Researcher: A tryptophan near the target's C-terminus stands out at this site. The target is a death-on-curing family toxin from a Demequina type II toxin-antitoxin system, and the binder is a nanobody, numbered sequentially.

Target: MDSYAGASRSVSVRLAPQHALRANEYLLGRSALLINQHGLESALERPFATFEGVPLHPTLISQAAALLEALCQNHPFDDGNKRTAWMLTLAFLRLNGSPLDAIDNDQAAEFVEGVVEHRYTPDEIAAWLSERSSPTQWR

Starting nanobody: QVQLVESGGGLVQAGDSLRLSCAASGRTSDIKRLGWFRQAPGKERERVASIRVRTGSTDYADSVKGRFTISRDNAKRTLYLQMNTLKPEDTAVYYCAADTRYNETYWGQGTQVTVSS

Computed backbone of the complex, before any changes:
């Protein structure tokens, strides 16, 4: 009979490159044009980066922040990179059990613009996402 | 890293009030949301009420709106649930929960509330 009284962590589900291609296609209404395949692949792997065997991004929220930042910086598509990066961040959090709240489109666009322009530290990106997300049991 | 201890449960009659308390300790600065969940026998744990630490914004399950009030005392690091007009269907183990800025949820051990007819 032991009630669970603590938090647990599980391995996060990864996004595949085809998820990014489909998101970009959906947003633009045409086939995705990937101008930097290495940049896309690198960004999608960023959440799971390790140093000497230790995860650099040990929490789901820090992983989501790293994903968003890397997609914005790497600019893998000819167009729609900011909106694609945002959509993939939403998908990543939803897939991993901590979906984002409903967010005003203008607020989201302003935030992503700030990420692109390096106005936030990684911790600030994570804090912004955390305040607007909830594990599914809290919804 | 966060510890939560509930108190205030007991046996009461329908129509009575109870106030539950939850003392939080440990790395409480990481907490972004506090709340109460409950689990009746044979049912899944359900959210009852929550409060966001930064804004004070509250949210309630439909079944308890107007009857239950969540609040907290920042100085005492204590969360409360005032339960008025209790009904037999409110019978459950009530759990205090904390959600951290990392979306990690911590749970207390629970306190039994039993509402008899």
């Amino acid at each position: 009979m032991d009630s669970y009284a603590g938090a647990s962590r599980s391995v996060s589900v990864r996004l595949a490159p085809q998820h990014a291609l489909r998101a970009n296609e959906y947003l633009l209404g045409r086939s995705a044009l990937l101008i930097n395949q290495h940049g896309l692949e690198s960004a999608l792997e960023r959440p799971f980066a390790t140093f000497e065997g230790v995860p650099l991004h040990p929490t789901l929220i820090s992983q989501a922040a790293a994903l968003l930042e890397a997609l914005c910086q790497n600019h893998p598509f000819d167009d729609g990179n900011k909106r694609t990066a945002w959509m993939l961040t939403l998908a990543f959090l939803r897939l991993n059990g901590s979906p984002l709240d409903a967010i005003d489109n203008d607020q989201a666009a302003e935030f992503v613009e700030g990420v692109v322009e390096h106005r936030y530290t990684p911790d600030e990106i994570a804090a912004w996402l955390s305040e607007r997300s909830s594990p599914t049991q809290w919804r | 890293q966060v510890q939560l201890v509930e108190s205030g449960g007991g046996l009461v009659q329908a129509g009575d009030s109870l106030r539950l308390s939850c003392a939080a300790s440990g790395r409480t600065s990481d907490i972004k949301r506090l709340g109460w969940f409950r689990q009746a026998p044979g049912k899944e744990r359900e959210r009852v009420a929550s409060i966001r630490v930064r804004t004070g914004s509250t949210d309630y399950a439909d079944s308890v709106k107007g009857r239950f009030t969540i609040s907290r005392d920042n100085a005492k690091r204590t969360l409360y649930l005032q339960m008025n007009t209790l009904k037999p269907e409110d019978t459950a183990v009530y759990y205090c929960a904390a959600d951290t800025r990392y979306n990690e949820t911590y749970w207390g051990q629970g306190t039994q509330v039993t509402v008899s007819s």

Modeller: That tryptophan, W138, lies among nanobody framework and CDR residues. No experiments stand behind these structures or outcomes; both are predictions. Each trial edits the best design so far, the template.

Researcher: A97, in the binder's CDR3, rests against target W138. True or false: A97F strengthens predicted binding.

Modeller: False; it gets far weaker. No reliable pose emerges, probably because a phenyl ring cannot fit beside the tryptophan.

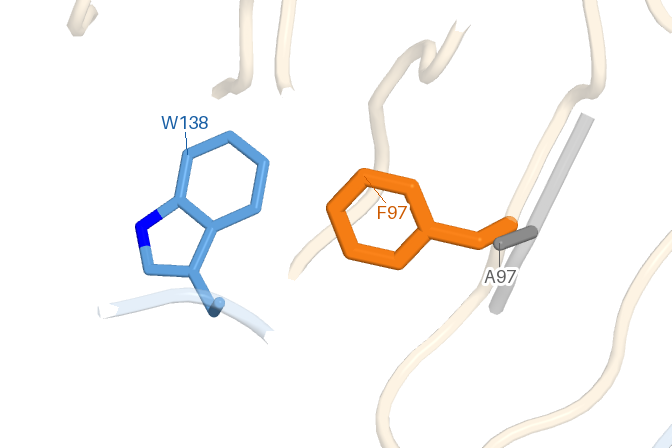
A97F beside target W138, with the old side chain gray, the new one orange and the target blue. The close-ups each come from a single predicted structure, whose polar contacts are dashed; the text goes by what most predictions agree on, which may be fewer bonds.

Researcher: L34 in CDR1 only grazes target W138. Is L34V expected to increase affinity?

Modeller: No; a large decrease is expected, with no dependable pose. So faint a contact doesn't explain that, though valine's branching near the backbone might disturb the local fold.

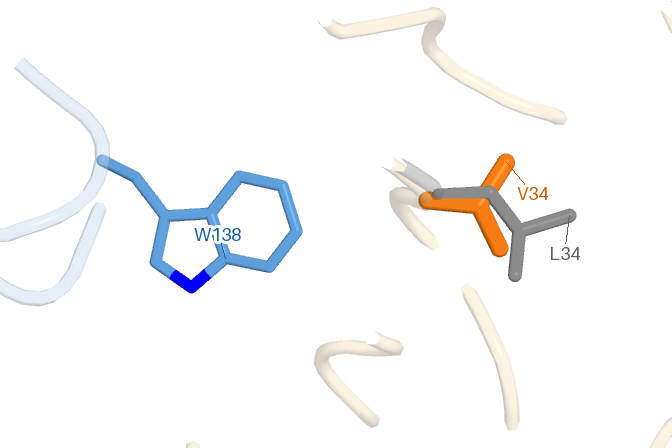
L34V near target W138, with the variant laid onto the template's pose.

Researcher: Y102 in CDR3 lies against target T59. Does the Y102S variant bind more tightly than the template?

Modeller: No, about as tightly in the prediction. Serine still meets T59, although binder N103 loses its packing against target S98. The aromatic ring seems dispensable.

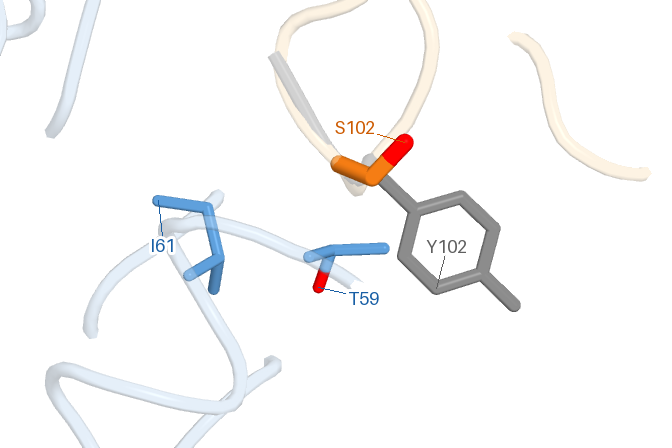
Y102S with target T59 and I61.

Researcher: Also in CDR3, T105 hydrogen-bonds to target Q137 and W138. Suppose Y102N+T105Y were introduced. What would happen to binding?

Modeller: Little change is predicted. N102 keeps target T59, while Y105 gives up W138, bonds to Q137 and reaches target G6 and P135. Binder K32, F37 and R47 lose contacts, so gains and losses may cancel.

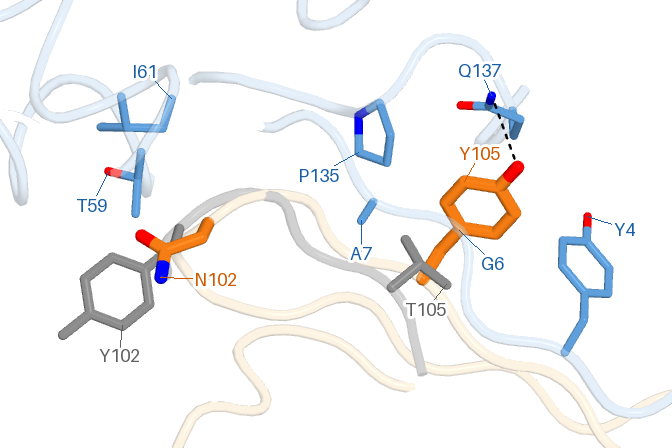
Y102N+T105Y with target G6, T59, P135 and Q137.

Researcher: R33 in CDR1 bonds to target S134 and leans on W138; R54 in CDR2 forms a salt bridge with target E131. True or false: R33M+R54S strengthens binding.

Modeller: True, predicted binding improves, and this becomes the template. M33 keeps the W138 packing, S54 hydrogen-bonds to E131, and binder R52 now lies against E131. An uncharged methionine may suit the tryptophan's surroundings better, but neither edit can be credited alone.

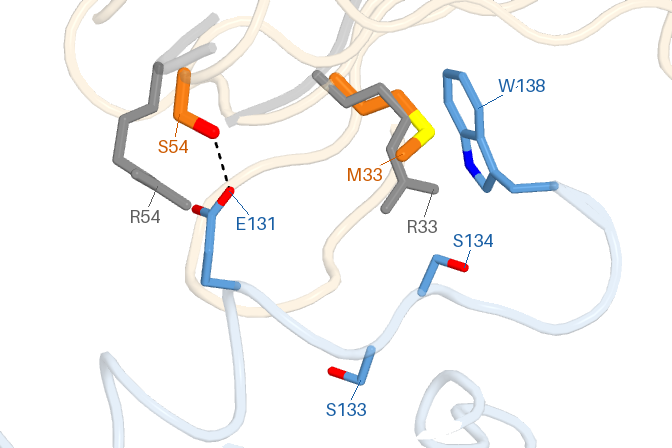
R33M+R54S with target E131, S133, S134 and W138.

Researcher: Binder S54 now has that hydrogen bond to target E131. Is S54G expected to increase affinity?

Modeller: No; a decrease is expected. Glycine makes no lasting contact, and binder R52 loses its packing and salt bridge with E131, though it gains a bond to target S133's backbone. The hydroxyl may help hold CDR2 against the glutamate.

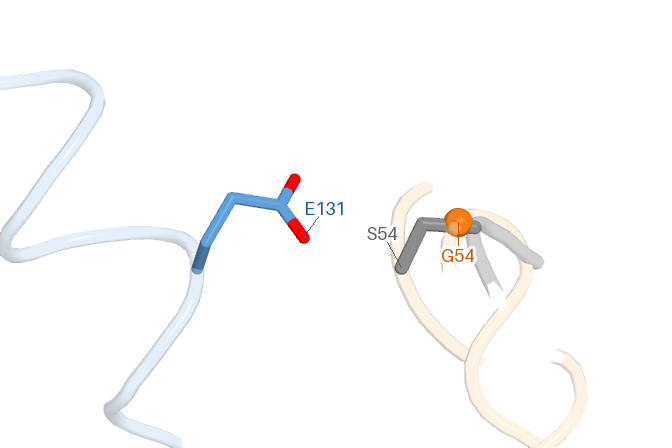
S54G beside target E131.

Researcher: In CDR3, Y102 touches target T59, while Y106 has no stable partner. Does Y102P+Y106R bind more tightly than the template?

Modeller: No, less tightly, as modelled. P102 meets target T59 and I61 and makes a backbone bond to S130; R106 stays unengaged. Binder R101 loses its own S130 bond and takes over the E131 salt bridge from binder R52. Proline may distort the loop, but the edits aren't separated.

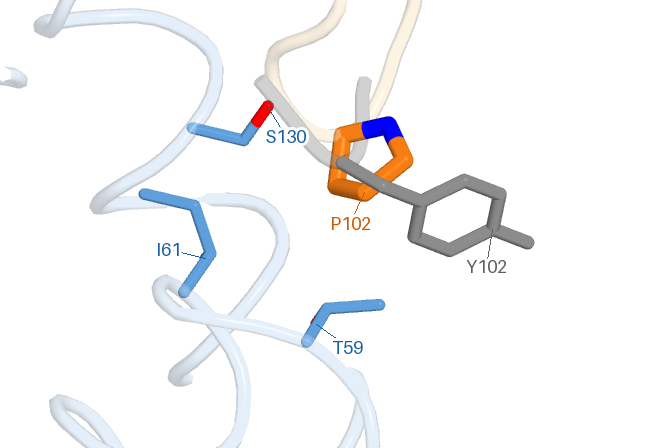
Y102P with target T59, I61 and S130.

Researcher: D99 in CDR3 sits against target P135 and W138. Suppose D99L were introduced. What would happen?

Modeller: Binding is predicted to improve, and the edit joins the template. Leucine keeps both contacts and adds target S134, while binder R52 stops packing against E131. A nonpolar side chain probably suits the proline and indole rings better than a carboxylate, which is costly to strip of water.

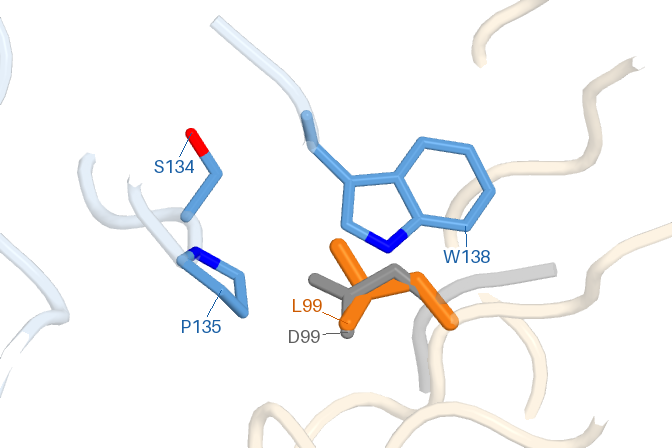
D99L with target S134, P135 and W138.

Researcher: G35 in CDR1 just brushes target W138. True or false: G35F strengthens binding.

Modeller: False; predicted binding gets far weaker, and the pose is uncertain. Glycine's lack of a side chain likely leaves room that the tryptophan needs.

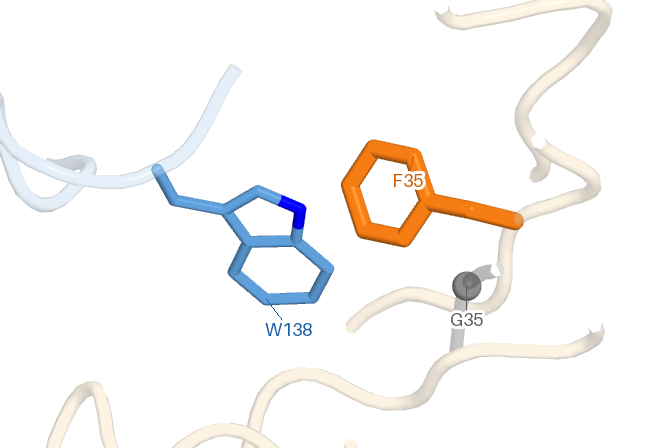
G35F beside target W138.

Researcher: Binder L99 covers target S134, P135 and W138, the ring that G35 skims. Is G35F+L99W expected to increase affinity?

Modeller: No; a large decrease is expected, again without a trustworthy pose. Crowding is plausible, but G35F does this alone, so we learn little about L99W.

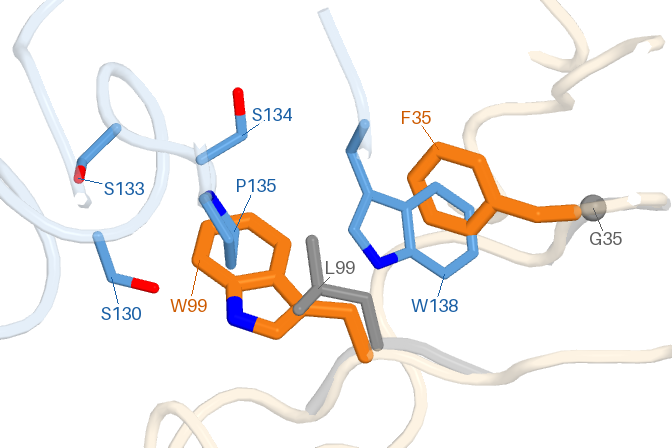
G35F+L99W laid onto the template's pose, with target S134, P135 and W138.

Researcher: R101 in CDR3 bonds through its backbone to target S130. Does R101L bind more tightly than the template?

Modeller: No, it is predicted to bind about as tightly. Leucine makes the same bond, suggesting that the main chain matters more here than the charge.

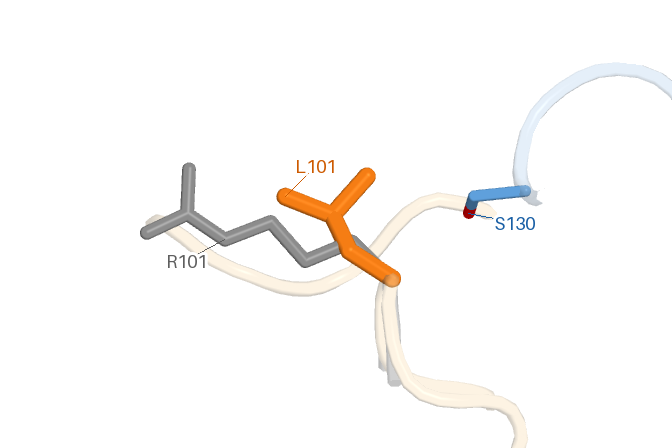
R101L beside target S130, with the old binder laid onto the new pose.

Researcher: Binder L34 hardly reaches target W138, and E104 in CDR3 has no persistent contact in this template. Suppose L34E+E104K were introduced. How would binding respond?

Modeller: Probably with little change, the prediction says. E34 still only grazes W138, and K104 finds no partner. Leucine is evidently not essential at 34, so the earlier drop may be specific to valine, although the template differs too.

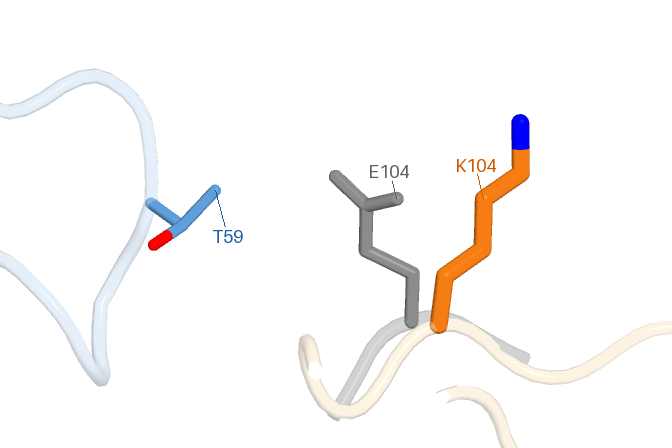
E104K near target T59.

Researcher: Binder M33 rests on target W138. N103 in CDR3 nestles against target I61 and P135 and hydrogen-bonds to S98 and S133. True or false: M33Y+N103S strengthens binding.

Modeller: False; computed binding gets far weaker, and the binder shifts. Y33 bonds to target S134 and meets P135 and W138, but S103 only skims target T59 and I61, and binder T105 loses its W138 bond. Serine may be too short, or tyrosine too bulky; either could contribute.

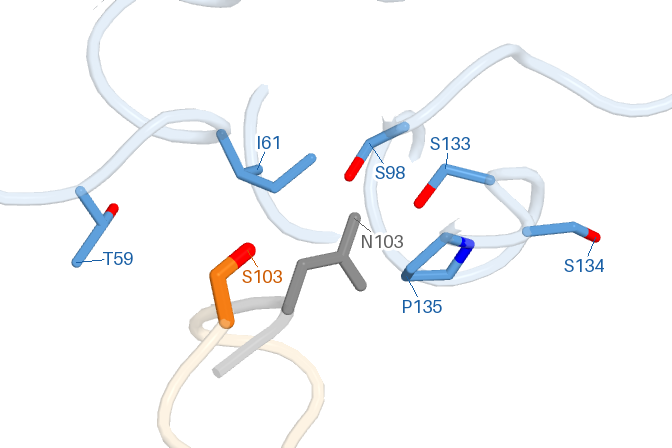
N103S with target I61, S98, S133 and P135.

Researcher: Binder N103 bridges target S98 and S133, while binder T105 both touches and hydrogen-bonds to W138. Is N103Q+T105S expected to increase affinity?

Modeller: No; a decrease is expected. Q103 keeps target I61 and S98 but loses S133 and P135, and S105 bonds instead to target R139's backbone. The pose moves, taking binder F37 off target Q137, and binder R47 and S50 off W138. Both edits preserve polarity, so exact shape probably matters at one or both positions.

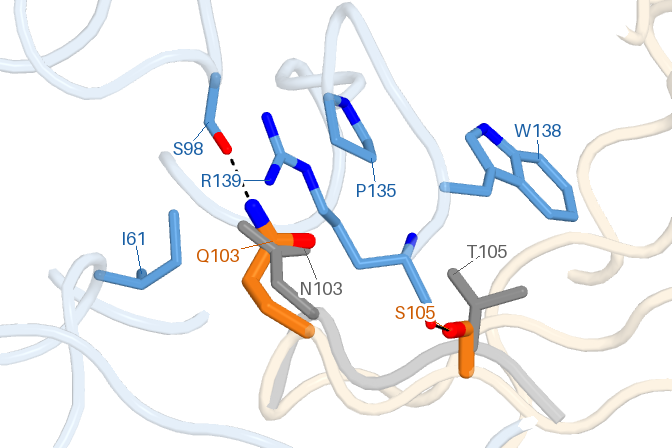
N103Q+T105S with target I61, S98, W138 and R139, the old binder laid onto the new pose.

Researcher: Staying with binder T105 and its bond to target W138, does T105D bind more tightly than the template?

Modeller: No, far less tightly by prediction. Aspartate leaves W138 for a salt bridge with target R139. In the altered pose, binder R45 approaches that like-charged arginine, and binder F37, R47 and S50 lose the same packing as before. The new ion pair apparently cannot repay a loosened grip around the tryptophan.

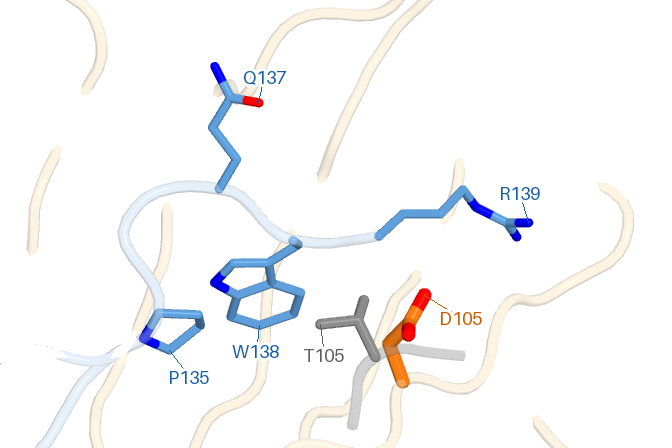
T105D with target P135, Q137, W138 and R139.

Researcher: Binder Y102 still lies against target T59. Suppose Y102G were introduced. What would happen to binding?

Modeller: It is predicted to improve, and the edit is kept. Glycine only brushes target T59, L60 and I61, so contacts don't explain the gain. Since serine changes little, glycine's backbone freedom may be what helps CDR3 settle.

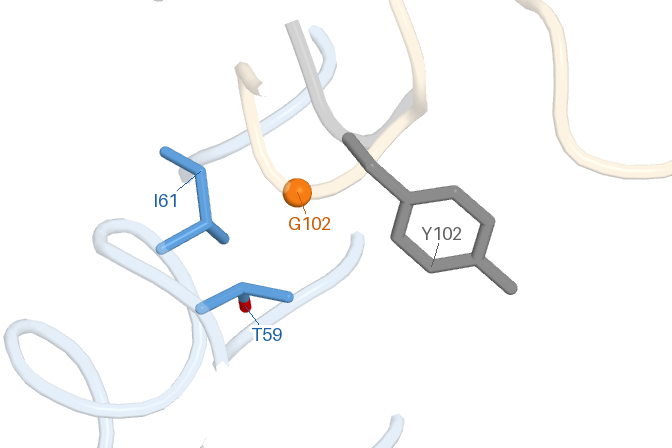
Y102G with target T59 and I61.

Researcher: Which design is best overall?

Modeller: The one carrying R33M+R54S+D99L+Y102G. It is predicted to bind far better than the start, with a confidently modelled interface.

Final nanobody: QVQLVESGGGLVQAGDSLRLSCAASGRTSDIKMLGWFRQAPGKERERVASIRVSTGSTDYADSVKGRFTISRDNAKRTLYLQMNTLKPEDTAVYYCAALTRGNETYWGQGTQVTVSS

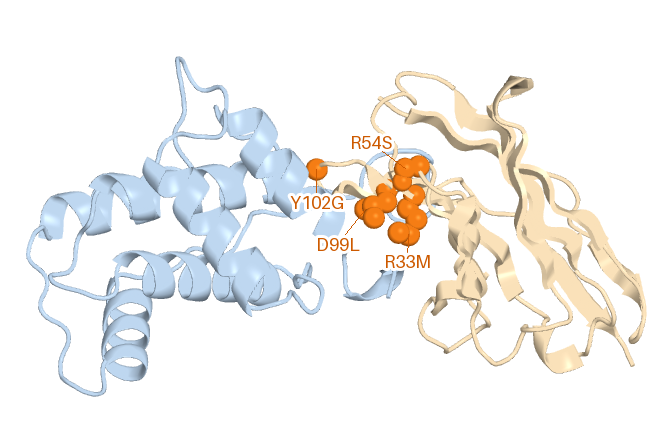
The whole final complex, target pale blue and binder pale orange, with side chains that differ from the start as orange spheres.

Researcher: What does this target want from a binder?

Modeller: The predictions favor a snug, largely nonpolar cradle for target W138, built from binder M33, F37, R47, S50, A97, L99 and T105. That means small residues at 35 and 97, leucine over aspartate at 99, and threonine at 105 to both pack and hydrogen-bond.

Around it, they favor polar anchors: binder K32 bonding to target S130 and S133, binder N103 to target S98 and S133, and the backbone of binder 101 to S130. Glycine is preferred at binder 102, but serine beats it at 54, although S54 makes no steady contact in the final model.

They argue against phenylalanine at binder 35 or 97, valine at 34 and aspartate at 105, and suggest caution with any edit that disturbs N103's bonds or shifts the binder around the tryptophan.